A phenylalanine projects from a helix of the target, a DUF5615 domain-containing protein from Bacteroidota, and a 118-residue nanobody gathers several side chains around it. The structures described here are computed rather than measured, and every effect on binding is a judgement drawn from how a structure prediction model rates the interface.

Target: MKILLDENLPKQLKIDFGTDYYVKTVRDMDWLGKKNGELLGLIVFNGFDYFITIDKNLRHQQNLDRIELKIFLLLAVNNRRESLQVLVDKIKNKIKEGNLQKINEIS

Starting nanobody: QVQLQESGGGLVQAGGSLRLSCAASGSIKNIFVMGWYRQAPGKEREFVAAILSSDGKQYADSVKGRFTISRDNAKNTVYLQMNSLKPEDTAVYYCAVLDRGDEFEFYWGQGTQVTVSS

This is the structural model for those sequences.
């Protein structure tokens, strides 16, 4: 399973996902500075299964019904690893359950 | 429906060059990303290169500096210029298109064989 972490997330979250997932960041892919429309296109074109972000503008993202990408929108007090790493376990549990919407808010 | 027609594959010696073409036709709304994947025998299909409608380009690390992606918007055609070919580049190369109408729609070509002999 392929996960993309948005540029504002700490790269150390890759460790928190563990070895069961292929995890890349926007920086790893050299996609810094892409706007959300372009970024989503690249994410889909590159076959990522999940996109993890704190960007609340994606709460109402349309046009995903015919593609497999699922978005996790993290609702935390800040974007530091300590605040976000507890949400990683919730993401993993949601993936195991397999009952995902296109956009999934995690708090 | 979008149809993808690939051409330009073949047999080439190591160090040689090939140019792949892929023309998109049909019910195109807004071609957002065009590009190439490849699949070698016994391996998973892997990303090679992409070009966005904004002309932004992306390359897999294994082909950077050797392959160049380009497009002709008037013809809805994407090209892959492959230079300095290596036996490791041997694969079926698939054209892929992401169209952005009311929904994202992803289309694949049938593939074209590229064989690089040593």
């Amino acid at each position: 399973m392929k996960i993309l972490l948005d540029e504002n997330l700490p790269k150390q979250l890759k460790i928190d996902f563990g070895t069961d997932y292929y995890v890349k960041t926007v920086r790893d892919m050299d996609w810094l500075g892409k706007k959300n429309g372009e970024l989503l296109g690249l994410i889909v074109f590159n076959g990522f299964d999940y996109f993890i972000t704190i960007d609340k503008n994606l709460r109402h993202q349309q046009n995903l019904d015919r593609i497999e990408l699922k978005i996790f929108l993290l609702l935390a007090v800040n974007n530091r690893r300590e605040s976000l790493q507890v949400l990683v376990d919730k993401i993993k549990n949601k993936i195991k359950e397999g009952n995902l919407q296109k956009i999934n808010e995690i708090s | 429906q979008v149809q993808l027609q690939e051409s330009g594959g073949g047999l080439v010696q190591a160090g040689g060059s090939l140019r792949l073409s892929c023309a998109a036709s049909g019910s195109i709304k807004n071609i957002f990303v065009m590009g190439w994947y490849r699949q070698a025998p016994g391996k998973e299909r892997e990303f090679v290169a992409a070009i966005l409608s904004s002309d932004g380009k992306q390359y897999a690390d294994s082909v950077k500096g050797r392959f160049t992606i380009s497009r002709d918007n008037a013809k809805n055609t994407v090209y892959l210029q492959m230079n300095s070919l290596k036996p490791e580049d041997t694969a079926v190369y698939y054209c892929a298109v992401l169209d952005r109408g009311d929904e994202f729609e992803f289309y694949w070509g049938q593939g074209t064989q590229v064989t690089v002999s040593s």

Residues are numbered sequentially along each chain, not by an antibody scheme. The target's Phe45 meets the binder's Val33, Tyr37, Phe47, Ala50, Ala96 and Phe106, while the binder's CDR3 also runs along a target loop from Gln62 to Ile67. Each mutant carries one swap in the binder and is compared with the incumbent, the best design so far.

## Leucine at 58

p.Gln58Leu is predicted to render the binder far less potent at binding the target. In CDR2, Gln58 rests against the target's Trp31 and hydrogen-bonds to its Asn46. Leucine cannot make that bond, which may be why the mutant finds no reliable binding position.

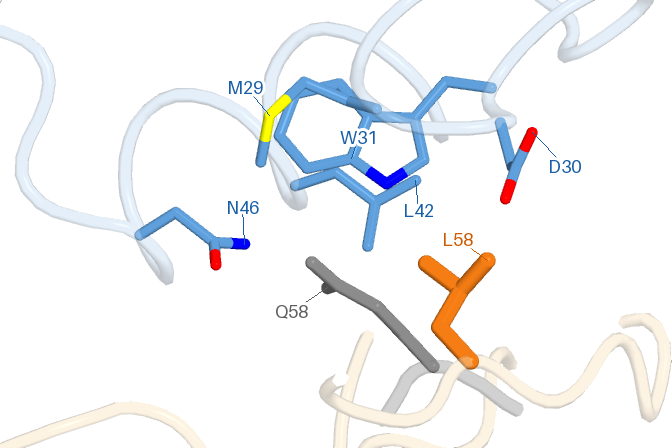
The site of p.Gln58Leu, with the old side chain in gray, the new one in orange and target residues, including Trp31, Leu42 and Asn46, in blue. Throughout, dashed lines are the polar contacts of just the one model drawn; only those that persist from model to model count as bonds in the text.

## Lysine at 54

For p.Ser54Lys, the model expects binding to fall sharply. Ser54, also in CDR2, hydrogen-bonds to the target's Glu38. Lysine offers a complementary charge, yet the mutant cannot be docked with confidence, suggesting that a long side chain is no substitute for a well-placed hydroxyl.

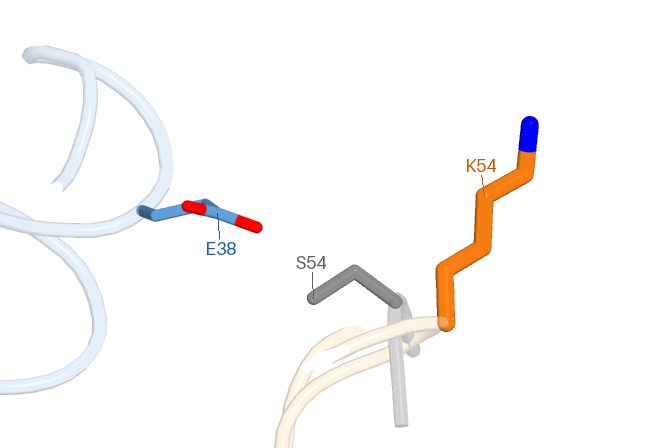
The p.Ser54Lys mutant laid onto the earlier design's pose, beside the target's Glu38.

## Tyrosine at 106

In the prediction, p.Phe106Tyr appears to impair binding severely. Phe106 of CDR3 lies against the target's Phe45, and adding a hydroxyl leaves the complex without a credible arrangement. The extra bulk and polarity may be unwelcome among these nonpolar side chains.

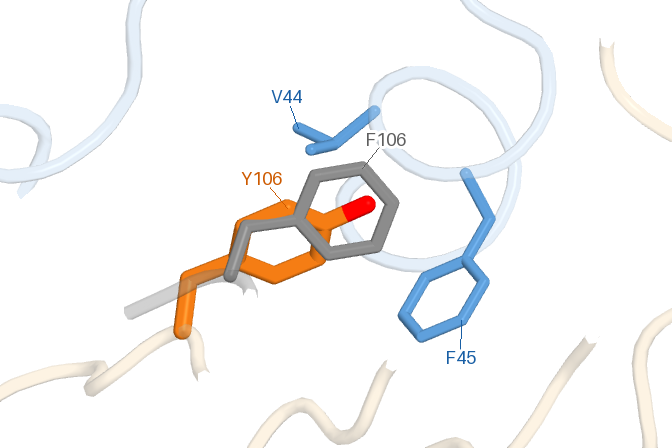
The p.Phe106Tyr swap with the target's Val44 and Phe45.

## Methionine at 104

The binder bearing p.Phe104Met is predicted to stick to the target better than the incumbent. Like phenylalanine, methionine at this CDR3 position touches the target's Leu64 and Ile67 and forms a backbone-to-backbone hydrogen bond with Asn63, but its packing shifts from Asn63 to Gln62.

Its neighbours adjust too. The binder's Arg100 and Gly101 reach the target's Gln62, and the binder's Glu103 trades hydrogen bonds to the target's Leu64 and Asp65 backbone for a salt bridge with Arg66. Farther off, the binder's Leu52 leaves the target's Glu38. A flexible side chain may let CDR3 settle more comfortably than a rigid ring does. This mutant becomes the incumbent.

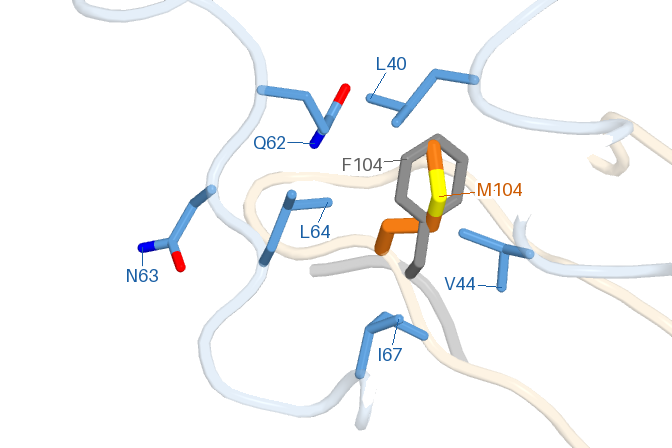
The p.Phe104Met swap among target residues including Gln62, Asn63, Leu64 and Ile67.

## Isoleucine at 33

p.Val33Ile renders the binder neither more nor less potent, as modelled. Val33 of CDR1 covers the target's Gly41 and Phe45; isoleucine does the same and extends to Leu42, while the binder's Leu52 regains the target's Glu38. There seems to be room for another carbon but no clear reward, so valine stays.

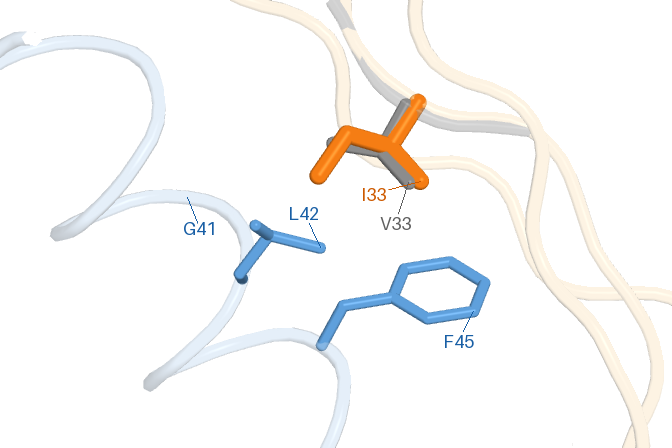
The p.Val33Ile swap with the target's Gly41, Leu42 and Phe45.

## Glutamine at 98

For p.Leu98Gln, the model expects a steep drop in binding. Leu98 in CDR3 sits on the target's Gly41 and Val44, and with glutamine there no dependable complex emerges. Glycine leaves a flat patch on a helix that a hydrophobic group can cover, whereas an amide would probably be shielded from water without good hydrogen-bonding partners.

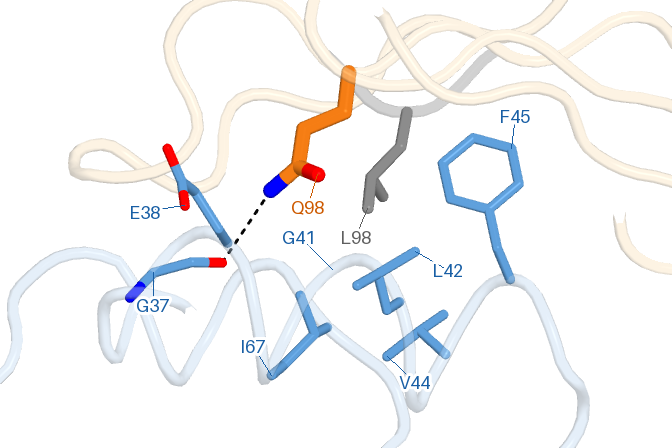
The p.Leu98Gln swap with target residues including Gly41, Val44 and Phe45.

## Aspartate at 101

p.Gly101Asp appears, by computation, to impair binding greatly. The backbone of Gly101 in CDR3 hydrogen-bonds to the target's Gln62, whereas the mutant's placement is uncertain altogether. Glycine permits backbone angles that strain other residues, so aspartate may distort the loop, although its charge could also contribute.

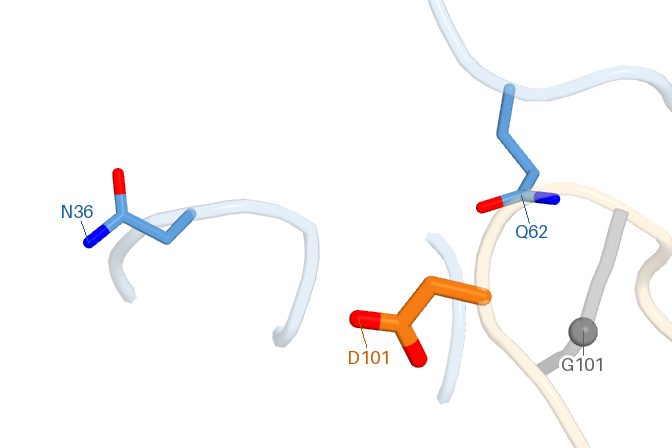
The p.Gly101Asp mutant laid onto the earlier design's pose, with the target's Asn36 and Gln62.

## Glutamine at 103

The binder bearing p.Glu103Gln is expected to hold the target better than the incumbent does. Glu103 of CDR3 forms a salt bridge with the target's Arg66, but also brings its negative charge close to Asp65. Glutamine gives up the bridge, keeps contact with the target's Asn63 and Arg66, packs against Asp65, and hydrogen-bonds to the backbone of Gln62 and Asp65. The binder's Leu52 also returns to the target's Glu38.

The likely explanation is that a neutral amide of the same length relieves repulsion while supplying a hydrogen-bond donor. The swap is carried forward alongside Met104.

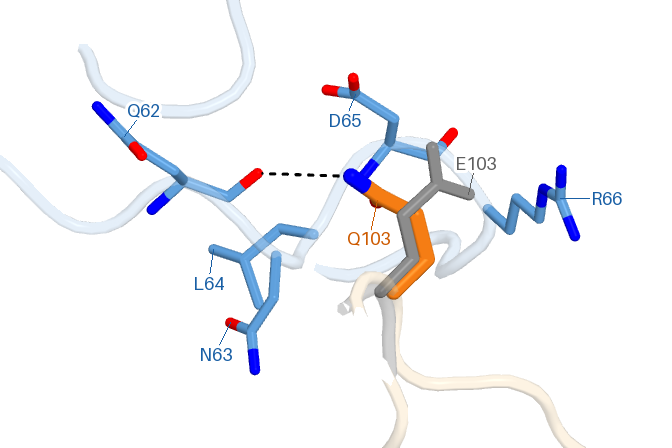
The p.Glu103Gln swap beside target residues Gln62 through Arg66.

## Methionine at 106

p.Phe106Met is predicted to render the binder more potent. In the incumbent, Phe106 touches the target's Val44 and Phe45, while methionine touches only Phe45, so the contacts alone do not explain the gain. A slender, pliable chain may fit against the ring more easily than phenylalanine or tyrosine. Met106 joins Gln103 and Met104 in the incumbent.

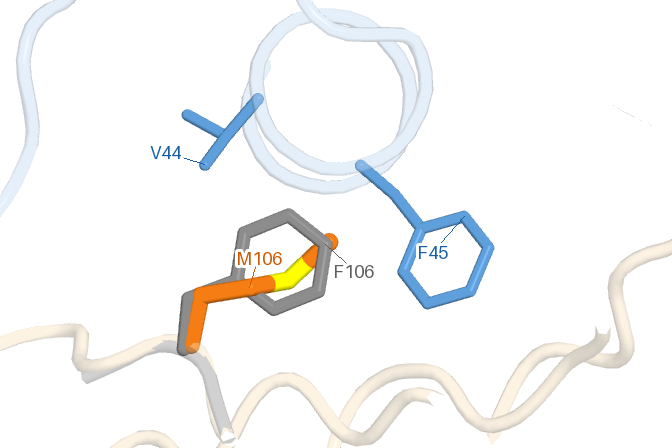
The p.Phe106Met swap with the target's Val44 and Phe45.

## Aspartate at 100

For p.Arg100Asp, the model expects binding to fall a long way. Arg100 in CDR3 now only grazes the target's Gly37 and Asn63. Aspartate forms a salt bridge with the target's Arg66, which also gains hydrogen bonds to the backbone of the binder's Gly101 and Met104.

However, the binder's Gln103 loses its packing on the target's Asn63 and its bond to the Asp65 backbone, and the binder's Phe32 leaves the target's Glu38. The new attraction seems to come at the cost of the existing fit, and arginine stays.

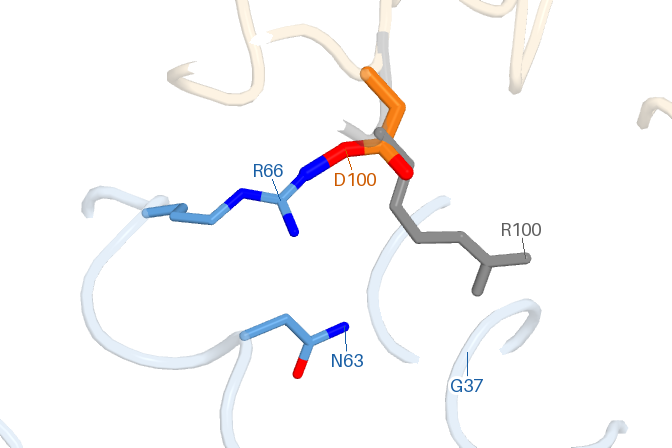
The p.Arg100Asp swap with the target's Gly37, Asn63 and Arg66.

## Valine at 52

p.Leu52Val appears to impair predicted binding substantially. Leu52 in CDR2 leans on the target's Leu42; valine keeps that contact and adds Glu38, while the binder's Glu105 stops packing against the target's Arg66. These modest changes do not readily account for so large a loss, though a shorter, beta-branched side chain may fill the space less well.

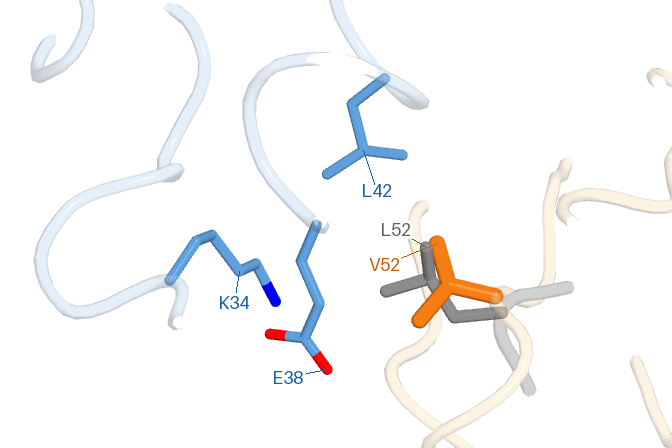
The p.Leu52Val swap with the target's Lys34, Glu38 and Leu42.

## Serine at 56

The binder bearing p.Gly56Ser is predicted to stick about as well as the incumbent. Gly56 in CDR2 has no lasting contact with the target. Serine adds a hydrogen bond to the target's Lys34, while the binder's Glu105 loses its packing on the target's Arg66. A bond at the rim may be worth little when water can do the same job. Glycine is retained.

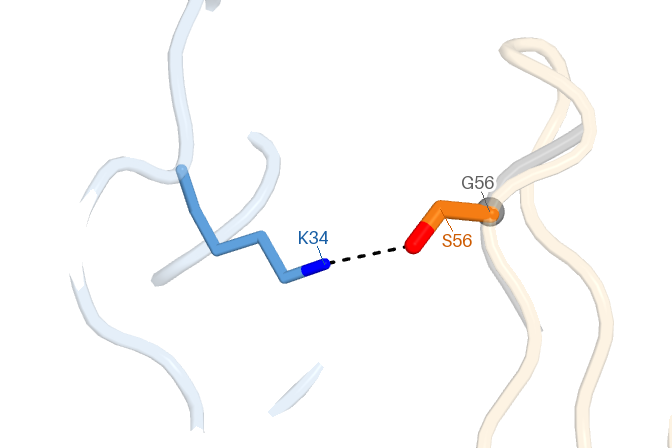
The p.Gly56Ser swap with the target's Lys34.

## Alanine at 54

p.Ser54Ala renders the binder much less potent in the model. Removing the hydroxyl abolishes the hydrogen bond to the target's Glu38 and leaves this position without a stable contact. Across the interface, the binder's Gln103 also loses its hold on the target's Asn63 and Asp65. Since both lysine and alanine fare badly, the serine's bond plausibly helps seat the whole binder.

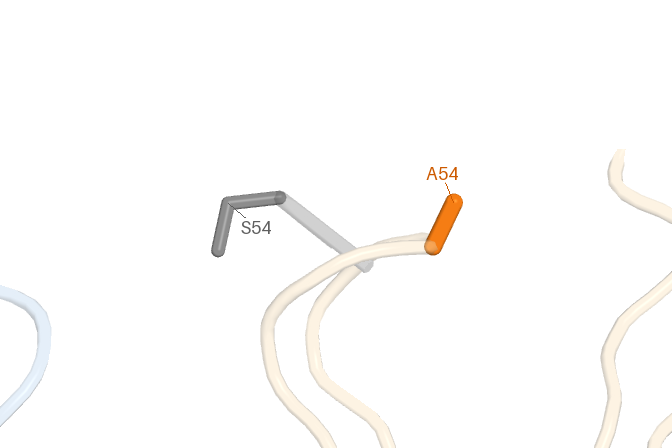
The site of p.Ser54Ala, with the old binder laid onto the new pose and no target residue close enough to be drawn.

## Aspartate at 103

For p.Gln103Asp, the model expects binding to decline steeply. Where glutamine bonds to the backbone of the target's Gln62 and Asp65, aspartate merely brushes Arg66. The binder's Met104 loses its contact with the target's Leu40 and its backbone bond with Asn63, and the binder's Glu105 no longer packs against the target's Arg66. Shortening the side chain and restoring negative charge may both be responsible.

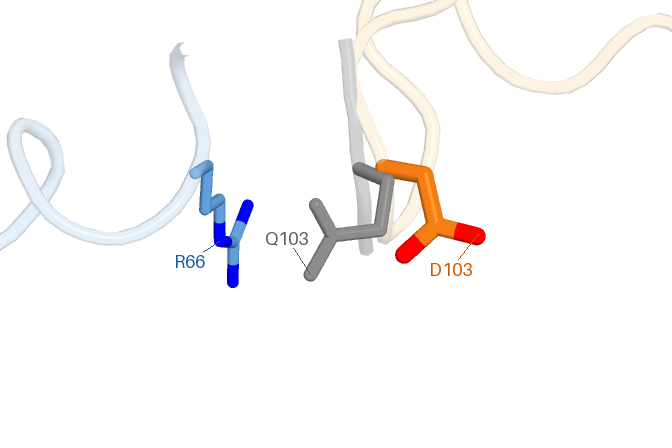
The p.Gln103Asp swap near the target's Arg66, with the old binder laid onto the new pose.

## Tyrosine at 100

p.Arg100Tyr appears to weaken computed binding greatly. Tyrosine replaces arginine's glancing contacts with packing against the target's Asn63 and Arg66, while the binder's Glu105 loses its own packing there on Arg66. Both replacements at 100 engage that target arginine and fare badly, so the binder's Arg100 may serve through charge or loop shape, though the contacts cannot establish this.

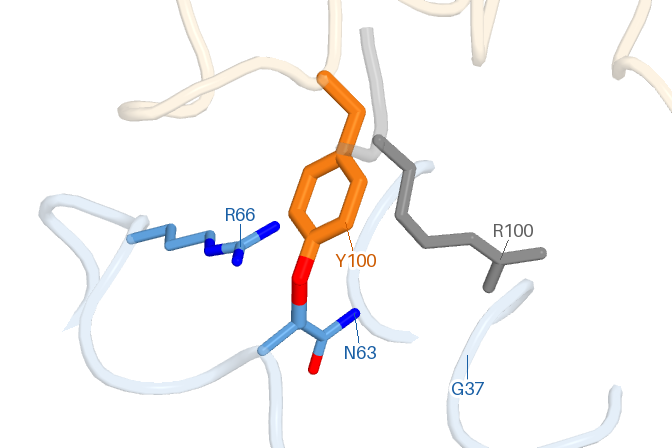
The p.Arg100Tyr swap with the target's Gly37, Asn63 and Arg66.

## Valine at 106

The binder bearing p.Met106Val is expected to stick far worse than the incumbent. Valine still touches the target's Phe45, and the binder's Met104 gains a backbone bond with the target's Arg66. But the binder's Gln58 loses its bond to the target's Asn46, and the binder's Gln103 loses its packing on the target's Asn63 and its bond to the Asp65 backbone. Reaching Phe45 with a short, branched side chain may shift the binder enough to disturb both flanks.

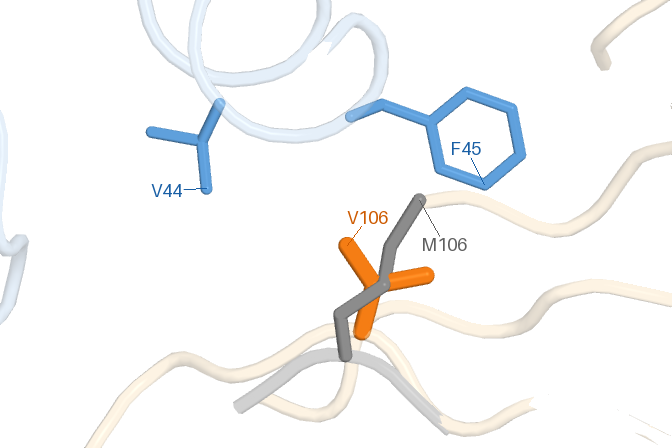
The p.Met106Val swap with the target's Val44 and Phe45, the old binder laid onto the new pose.

## Asparagine at 103

p.Gln103Asn is predicted to render the binder far less potent. Asparagine keeps the neutral amide but is one methylene shorter. It retains contact only with the target's Arg66, losing the bonds to the Gln62 and Asp65 backbone. Together with the glutamate and aspartate results, this suggests that the position needs reach as well as neutrality.

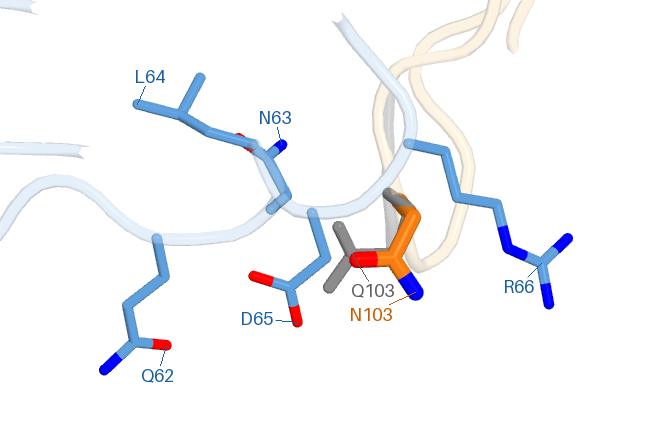
The p.Gln103Asn swap beside target residues Gln62 through Arg66.

## The resulting design

The best design is p.Glu103Gln/p.Phe104Met/p.Phe106Met. Its interface is modelled with confidence, and it is predicted to bind far better than the starting nanobody.

Final nanobody: QVQLQESGGGLVQAGGSLRLSCAASGSIKNIFVMGWYRQAPGKEREFVAAILSSDGKQYADSVKGRFTISRDNAKNTVYLQMNSLKPEDTAVYYCAVLDRGDQMEMYWGQGTQVTVSS

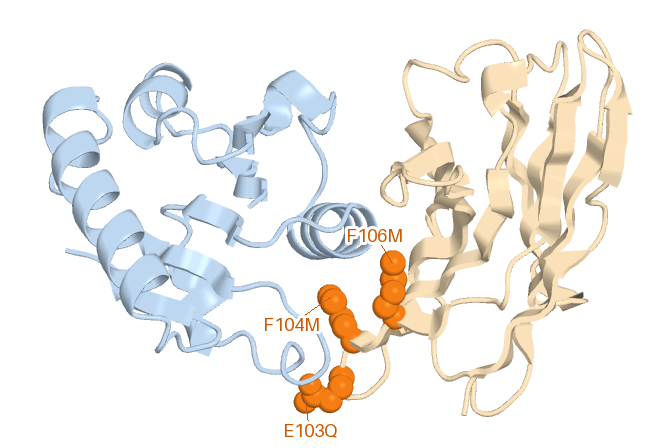
The whole final complex, with the target in pale blue, the binder in pale orange and the side chains that differ from the start as orange spheres.

On the target's helix, the predictions favor nonpolar cover for Gly41, Leu42, Val44 and Phe45. The binder supplies it with valine or isoleucine at 33, leucines at 52 and 98, and methionine at 106, supported by the untested Phe32, Tyr37, Phe47, Ala50 and Ala96. At the edges, they favor the binder's Ser54 bonding to the target's Glu38, and its Gln58 bonding to the target's Asn46.

Along the target's loop, the predictions favor a long, neutral amide at binder position 103 and a flexible hydrophobic side chain at 104, with Arg100 and Gly101 preserved and Glu105 paired with the target's Arg66. They disfavor acidic residues at binder positions 100, 101 and 103, polar groups at 98 and 106, and shorter side chains at 52, 103 and 106. Extra contacts are not enough to raise predicted binding, particularly when they come at the expense of those already seating the binder.